Designing a minibinder against Aeropyrum pernix riboflavin synthase

How does a small protein grip a surface that is partly oily and partly charged? This site on riboflavin synthase from Aeropyrum pernix is mostly helical, and it mixes leucine, valine, methionine and alanine with acidic and basic side chains. Covering nonpolar surface is generally favorable, but taking water away from a charge is costly unless a partner replaces it.

The target sequence is: MGKCVGVADTTFARVDMGSVAEEVLRRRLPGYRIVRHTVPGIKDLPGAAKRILSMGCEGVITLGWVGRREADKLSYLAASVGLIMVEVLTGKIVIDVTVHEDEAEAPEELAAIAVDRARKHAENLAALIREGPEALVKHAGMGLRQGYPDAGPIK

The starting design, a minibinder of 68 residues with two helices joined by a loop, is: SREESERAVQVFEKRVGEFKVAAQKLQEAEGSDSDATPEQTRRAYQNAVSALRKLIGAAGNFANVFFN

Backbone model:
Amino acid sequence: MGKCVGVADTTFARVDMGSVAEEVLRRRLPGYRIVRHTVPGIKDLPGAAKRILSMGCEGVITLGWVGRREADKLSYLAASVGLIMVEVLTGKIVIDVTVHEDEAEAPEELAAIAVDRARKHAENLAALIREGPEALVKHAGMGLRQGYPDAGPIK
Amino acid sequence: SREESERAVQVFEKRVGEFKVAAQKLQEAEGSDSDATPEQTRRAYQNAVSALRKLIGAAGNFANVFFN
């Protein structure tokens, strides 16, 4: 069993975030096999993540898409709980990426958000795998959201 | 204990499966091609919420067993 890292995405997603993540991981983890599982929807991501990590992969990025219907909102909550459980049970890195359709009005803006978020989170996953838990200490207290700019530091 | 932790995980996995079924039924009722009545859609929503509450409860129970 060689080194591996996982990508779990969905057919429900309207942007191919999985390919974006693969490109980053291929570049940042050149000795790693990339295991990619695509599932129907966000509620299926915890199962995919667990299967990938059970193969011996060191971490996984999950790339979910949340629509506007009530089923989508409920599935987002279920997926969030499930992914936390997977991380706790395995002790391995799970990077949970979710894009909500209501984050932008224009389709091109939403696509740009999705690509950028997938890229940045894949970079964080790679950094955590290569450098261990201390990889992101230098960014502590900077008000980043999953490793990228958001509210910013208070000081 | 190990046995209690394993049982809690099995319950959680069962609740995940039950939620997936309920969520799928709600998705079908919400679909534009659905012939579901408003009452049928409301019941599907209530069932999905009930399944989600049980899933969250199972996660909480696991946390109690795992950390104590």
């Amino acid at each position: 069993m060689g080194k591996c890292v996982g990508v779990a995405d969905t057919t429900f997603a309207r942007v191919d975030m999985g390919s974006v993540a693969e490109e980053v991981l291929r570049r940042r983890l050149p000795g790693y096999r990339i295991v990619r599982h695509t599932v129907p929807g966000i509620k299926d991501l915890p199962g995919a993540a667990k299967r990938i990590l059970s193969m011996g992969c060191e971490g996984v990025i999950t790339l979910g898409w949340v629509g506007r219907r009530e089923a989508d909102k409920l599935s987002y909550l279920a997926a969030s709980v499930g992914l936390i459980m997977v991380e706790v049970l395995t002790g391995k890195i799970v990077i949970d990426v979710t894009v909500h359709e209501d984050e932008a009005e224009a389709p091109e803006e939403l696509a740009a958000i999705a690509v950028d978020r997938a890229r940045k989170h894949a970079e964080n996953l790679a950094a955590l795998i290569r450098e261990g838990p201390e990889a992101l200490v230098k960014h502590a207290g900077m008000g980043l959201r999953q490793g990228y700019p958001d509210a910013g530091p208070i000081k | 204990s190990r046995e209690e932790s394993e049982r809690a995980v099995q319950v959680f996995e069962k609740r995940v499966g039950e939620f997936k079924v309920a969520a799928q039924k709600l998705q079908e009722a919400e679909g534009s091609d659905s012939d579901a009545t408003p009452e049928q859609t409301r019941r599907a929503y209530q069932n999905a919420v009930s399944a989600l509450r049980k899933l969250i409860g199972a996660a909480g129970n696991f946390a109690n067993v795992f950390f104590n």

Every structure and binding outcome here comes from computation, and none from experiment. The starting design has no reliably predicted position on the target. Each trial is made from, and compared with, the best design so far, called the current lead, and all mutations are in the binder.

1. Does aspartate in place of Phe19, in the first helix, hurt binding? Yes, predicted binding suffers. An aromatic ring gives way to a short, charged side chain that is less suited to a helix. Neither design settles into a dependable pose, so contacts cannot explain the loss.

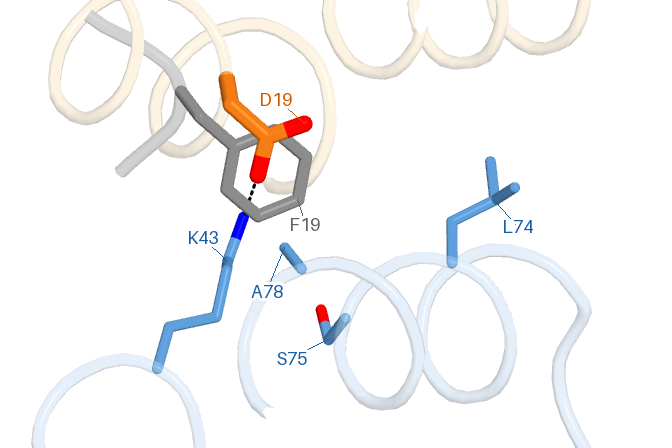
Aspartate (orange) in place of Phe19 (gray), with target Lys43, Leu74, Ser75 and Ala78 (blue). Dashes in these pictures mark polar contacts in a single prediction; only those that persist from model to model count as bonds in the text.

2. Is a variant with glutamine in place of Lys20, tryptophan in place of Ala23, aspartate in place of Gly31 and methionine in place of Phe66 going to bind worse? Yes, worse, by prediction. The mutations span the first helix, the loop and the second helix. The pose remains uncertain, and none can be blamed individually.

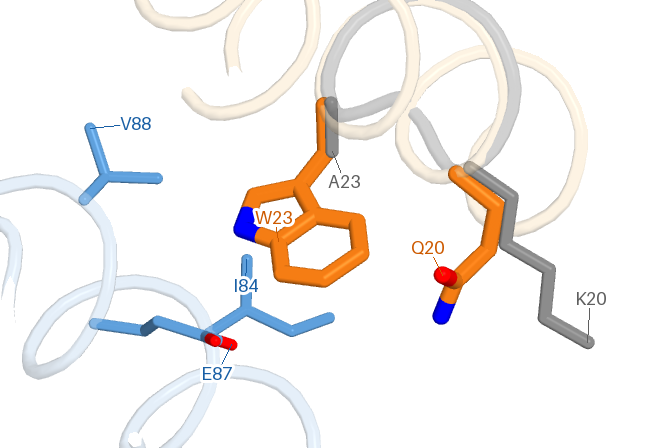
Tryptophan in place of Ala23 and glutamine in place of Lys20, with the old binder overlaid on the new pose and target Ile84, Glu87 and Val88 drawn.

3. Does glutamine in place of Phe19 undermine the current lead? Yes, it weakens predicted binding, again with no trustworthy pose. Since a neutral polar residue loses ground here as the acid does, removal of the nonpolar ring is a likelier cause than charge alone.

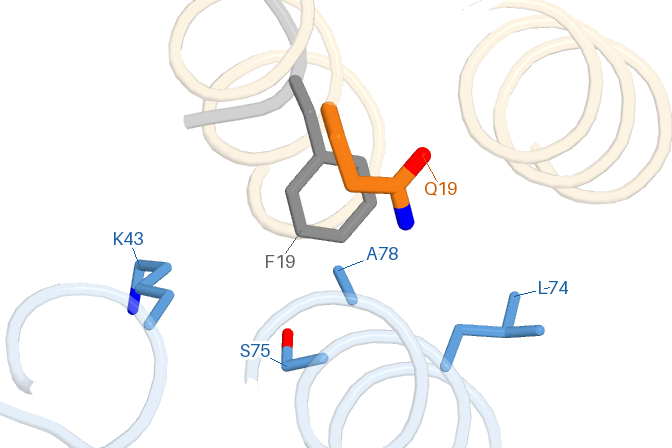
Glutamine in place of Phe19, with target Lys43, Leu74, Ser75 and Ala78.

4. Might a variant with arginine in place of Lys20, valine in place of Ala23, and lysine in place of both Glu30 and Leu52 bind more poorly? Yes, poorer binding is expected. The set reverses a charge at the end of the first helix and replaces a nonpolar residue in the second with a charged one, but no reliable contacts reveal what matters.

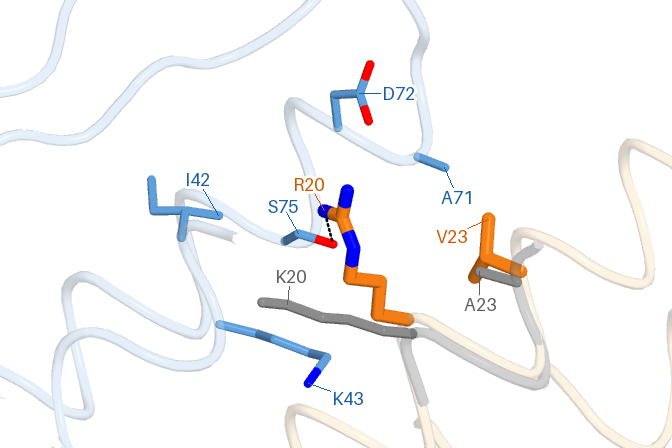
Arginine in place of Lys20 and valine in place of Ala23, with the old binder overlaid on the new pose and target Ile42, Lys43, Ala71, Asp72 and Ser75 drawn.

5. What does phenylalanine in place of Leu55 do to affinity? Predicted affinity decreases. This second-helix position stays nonpolar but becomes bulkier. The ring may fit poorly, though without a settled pose that is a guess.

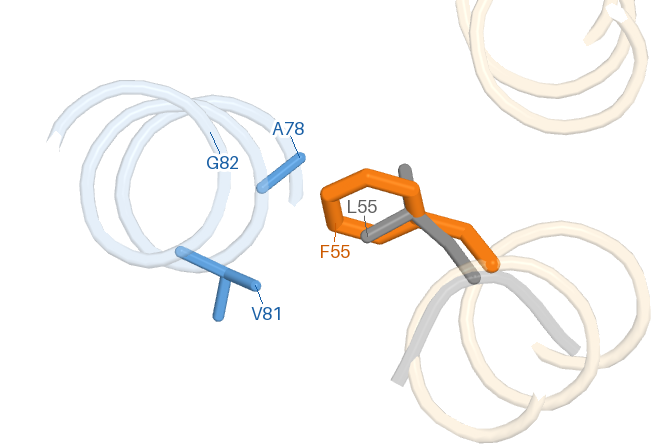
Phenylalanine in place of Leu55, with target Ala78, Val81 and Gly82.

6. Is arginine in place of Lys20, with tyrosine in place of Phe62, a gain, a loss or neutral? A predicted loss. Both mutations are conservative, keeping a positive charge on the first helix and a ring on the second. The placement is too uncertain to supply a reason.

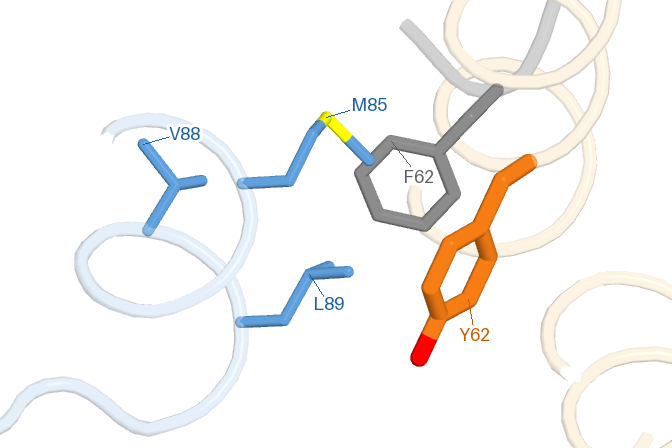
Tyrosine in place of Phe62, with target Met85, Val88 and Leu89.

7. Does alanine in place of Gly31, with valine in place of Phe62, hurt binding? No, the computed effect is essentially neutral. The current lead has no dependable contacts, whereas here Ala31 in the loop grazes target Arg69 and Val62 rests against target Met85. These bring no clear advantage, and the mutations are not kept.

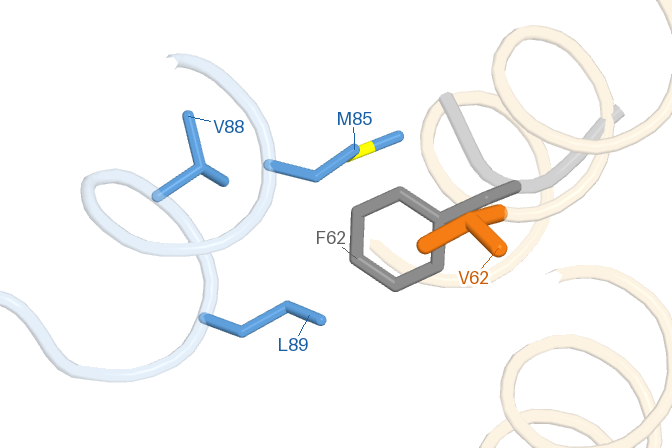
Valine in place of Phe62, with target Met85, Val88 and Leu89.

8. Is the variant with tryptophan in place of Glu30 going to bind worse? Yes, it is predicted to. A large ring replaces a flexible acid at the end of the first helix, and no credible pose emerges to account for the decline.

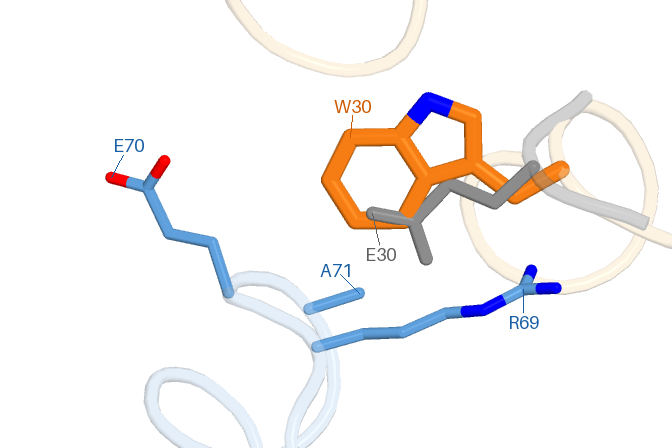
Tryptophan in place of Glu30, with target Arg69, Glu70 and Ala71.

9. Does arginine in place of Tyr45 undermine the current lead? Yes, modelled binding weakens. The second helix trades an aromatic face for a positive charge, with contacts unresolved before and after. The starting design is still the current lead.

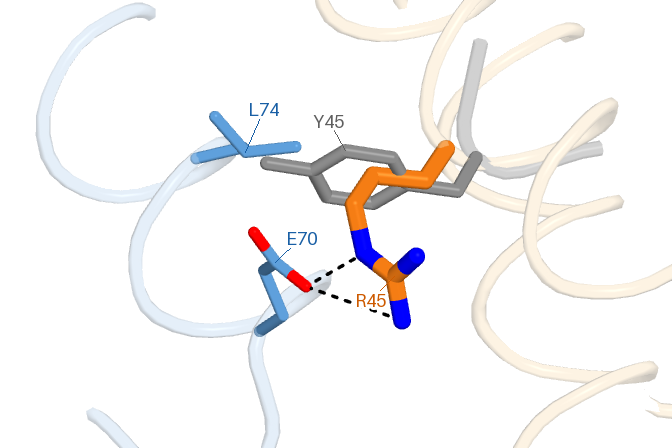
Arginine in place of Tyr45, with target Glu70 and Leu74.

10. Might tyrosine in place of Val16 make binding poorer? No, far better binding is expected. The binder now takes a defined position, in which Tyr16 on the first helix lies against target Pro46 and Ala78 and hydrogen-bonds to the backbone of target Lys43. Valine has neither the reach nor the hydroxyl for this, which suggests that tyrosine anchors the helix through both packing and a directional bond. This variant becomes the current lead.

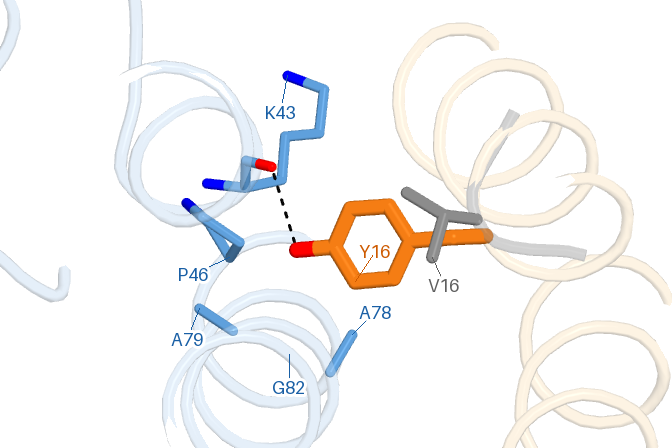
Tyrosine in place of Val16, with target Lys43, Pro46, Ala78, Ala79 and Gly82.

11. How do serine in place of Tyr16 and methionine in place of Ala48 affect affinity? Predicted affinity falls sharply. The defined pose disappears, along with the Tyr16 contacts and a light touch between Ala48, on the second helix, and target Leu74. Serine has a hydroxyl but, like valine, is probably too short to do tyrosine's job, although the methionine may share the blame.

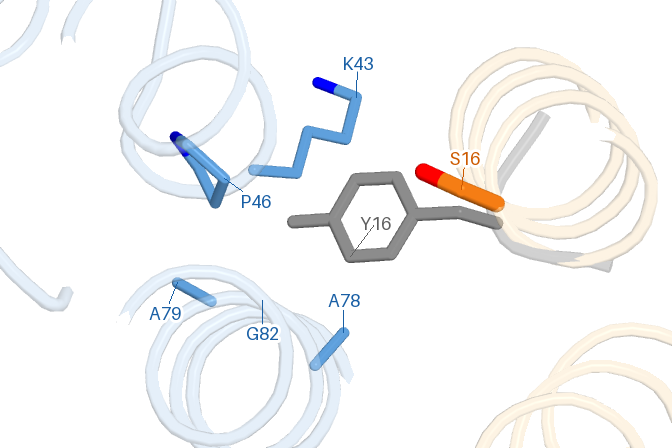
Serine in place of Tyr16, with target Lys43, Pro46, Ala78, Ala79 and Gly82.

12. Do lysine in place of both Glu13 and Leu55, phenylalanine in place of Leu26 and isoleucine in place of Phe62 amount to a gain, a loss or neither? A large predicted loss. In the current lead, Glu13 forms a salt bridge with target Lys50, Leu26 meets target Glu70 and Ala71, Leu55 meets target Ala78, and Phe62 covers target Met85 and Leu89. The variant cannot be placed reliably. Repulsion at position 13 and a buried charge at 55 are plausible causes, but neither is isolated.

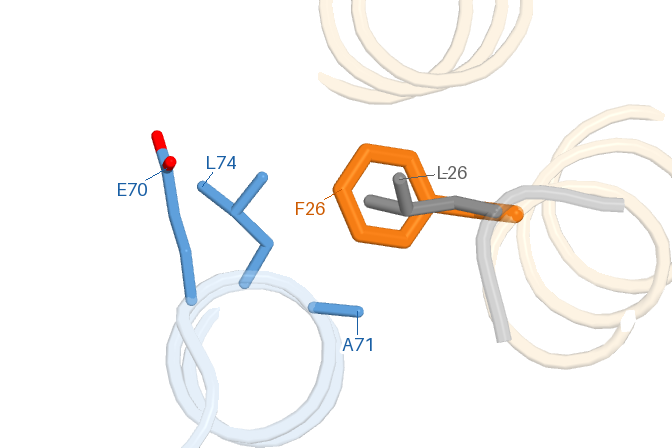
Phenylalanine in place of Leu26, with target Glu70, Ala71 and Leu74.

13. Does leucine in place of Phe62 hurt binding? Yes, predicted binding suffers. Leucine keeps the contact with target Met85 but loses target Leu89, and binder Phe12 comes away from target Gly82. Reduced nonpolar coverage may be the cost when no other mutation compensates.

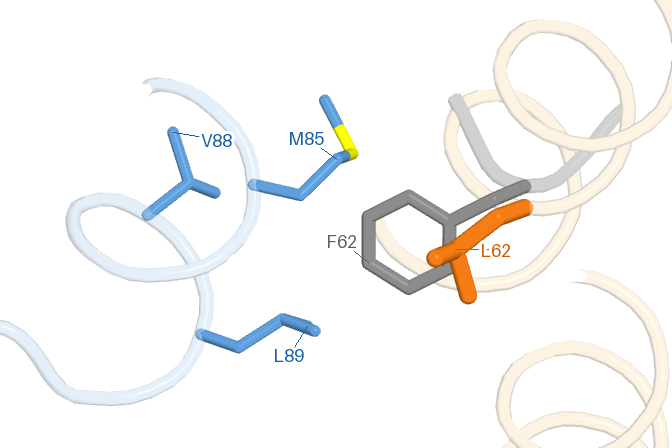
Leucine in place of Phe62, with target Met85, Val88 and Leu89.

14. Is a variant with aspartate in place of Ser32 and leucine in place of Ala63 going to bind worse? No, better, by prediction. In the loop, Ser32 only brushes target Arg69, whereas the negatively charged Asp32 forms a salt bridge with it. On the second helix, Leu63 just reaches target Val88, where alanine has no lasting contact. The charge pair looks the more substantial addition, but the credit cannot be divided. Both mutations are carried forward.

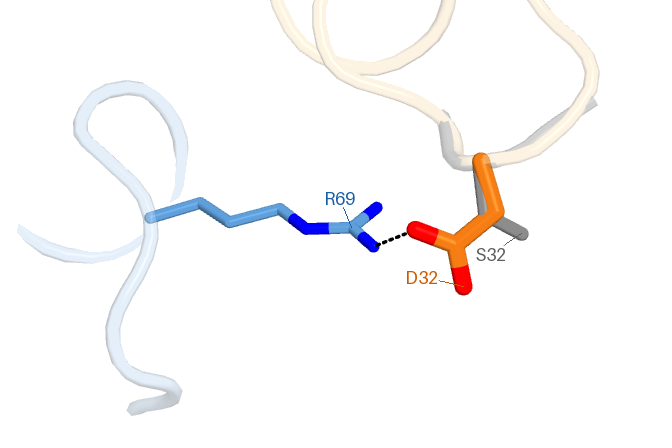
Aspartate in place of Ser32, with target Arg69.

15. Do aspartate in place of Gln24, glutamine in place of Arg53, and alanine in place of both Gln27 and Phe62 undermine the current lead? No, they are predicted to build on it. On the first helix, Asp24 turns a glancing contact with target Lys43 into a salt bridge, while position 27 leaves that lysine and still skims target Ala71. Position 53, on the second helix, has no steady partner either way. Ala62 scarcely reaches target Met85, where phenylalanine covers target Met85, Val88 and Leu89. Elsewhere, binder Leu63 gains target Met85, binder Tyr16 adds packing against target Lys43, binder Leu55 shifts from target Ala78 to Val81, and binder Val9 loses target Leu89. The salt bridge and repacking may offset the missing ring, so alanine itself need not be beneficial. All four mutations are kept.

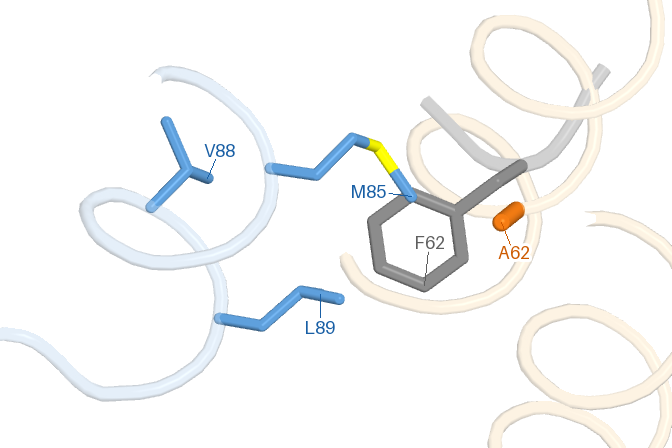
Alanine in place of Phe62, with target Met85, Val88 and Leu89.

16. What does glutamate in place of Ala27 do to affinity? It has no discernible predicted effect. Alanine skims target Ala71, and glutamate also brushes target Lys43 and Arg69 without forming a salt bridge, while binder Phe12 loses its contact with target Gly82. Mere nearness to opposite charges seems insufficient, and the mutation is not kept.

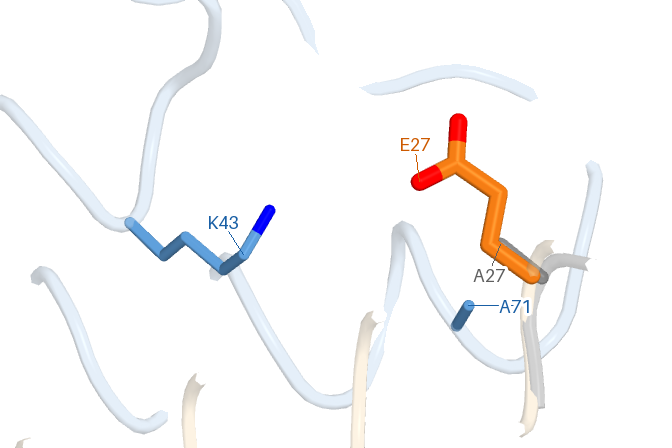
Glutamate in place of Ala27, with target Lys43 and Ala71.

The best design overall comes from trial 15 and carries Tyr16, Asp24, Ala27, Asp32, Gln53, Ala62 and Leu63. Its interface is modelled with confidence, and it is predicted to bind far better than the start. Its sequence is: SREESERAVQVFEKRYGEFKVAADKLAEAEGDDSDATPEQTRRAYQNAVSALQKLIGAAGNALNVFFN

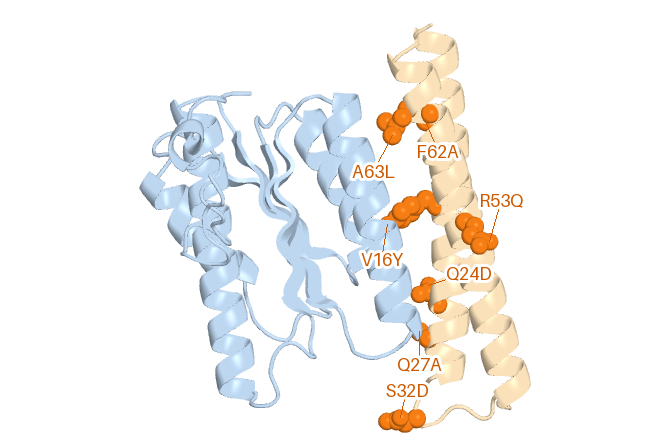
The whole final complex, with the target pale blue, the binder pale orange and the side chains that differ from the start as orange spheres.

What does this target want from a binder? Above all, the predictions favor tyrosine at binder position 16, long enough to pack against target Pro46 and Ala78 while hydrogen-bonding to the backbone of target Lys43.

Around it, they favor nonpolar side chains along the target helix that runs through Leu74 to Leu89. Binder Phe19, Tyr45, Val49 and Leu52 cover the stretch from Leu74 to Ala78, while binder Phe12, Leu55, Ala59, Leu63, Phe66 and Phe67 cover Val81 to Leu89.

At the polar margins, the favored design pairs opposite charges: binder Glu13 with target Lys50, Lys20 with target Asp44, Asp24 with target Lys43, and Asp32 with target Arg69. Binder Glu30 hydrogen-bonds to the backbone of target Glu70 and Ala71, the same residues that binder Leu26 rests on. Many of these roles rest on the modelled structure and are not tested singly.

The predictions argue against short side chains at 16 and, from trials on the uncertainly placed start, against polar residues at 19, tryptophan at 30, arginine at 45 and phenylalanine at 55. Leucine alone is a poorer choice than phenylalanine at 62, and the predictions accept a smaller residue there only alongside other mutations.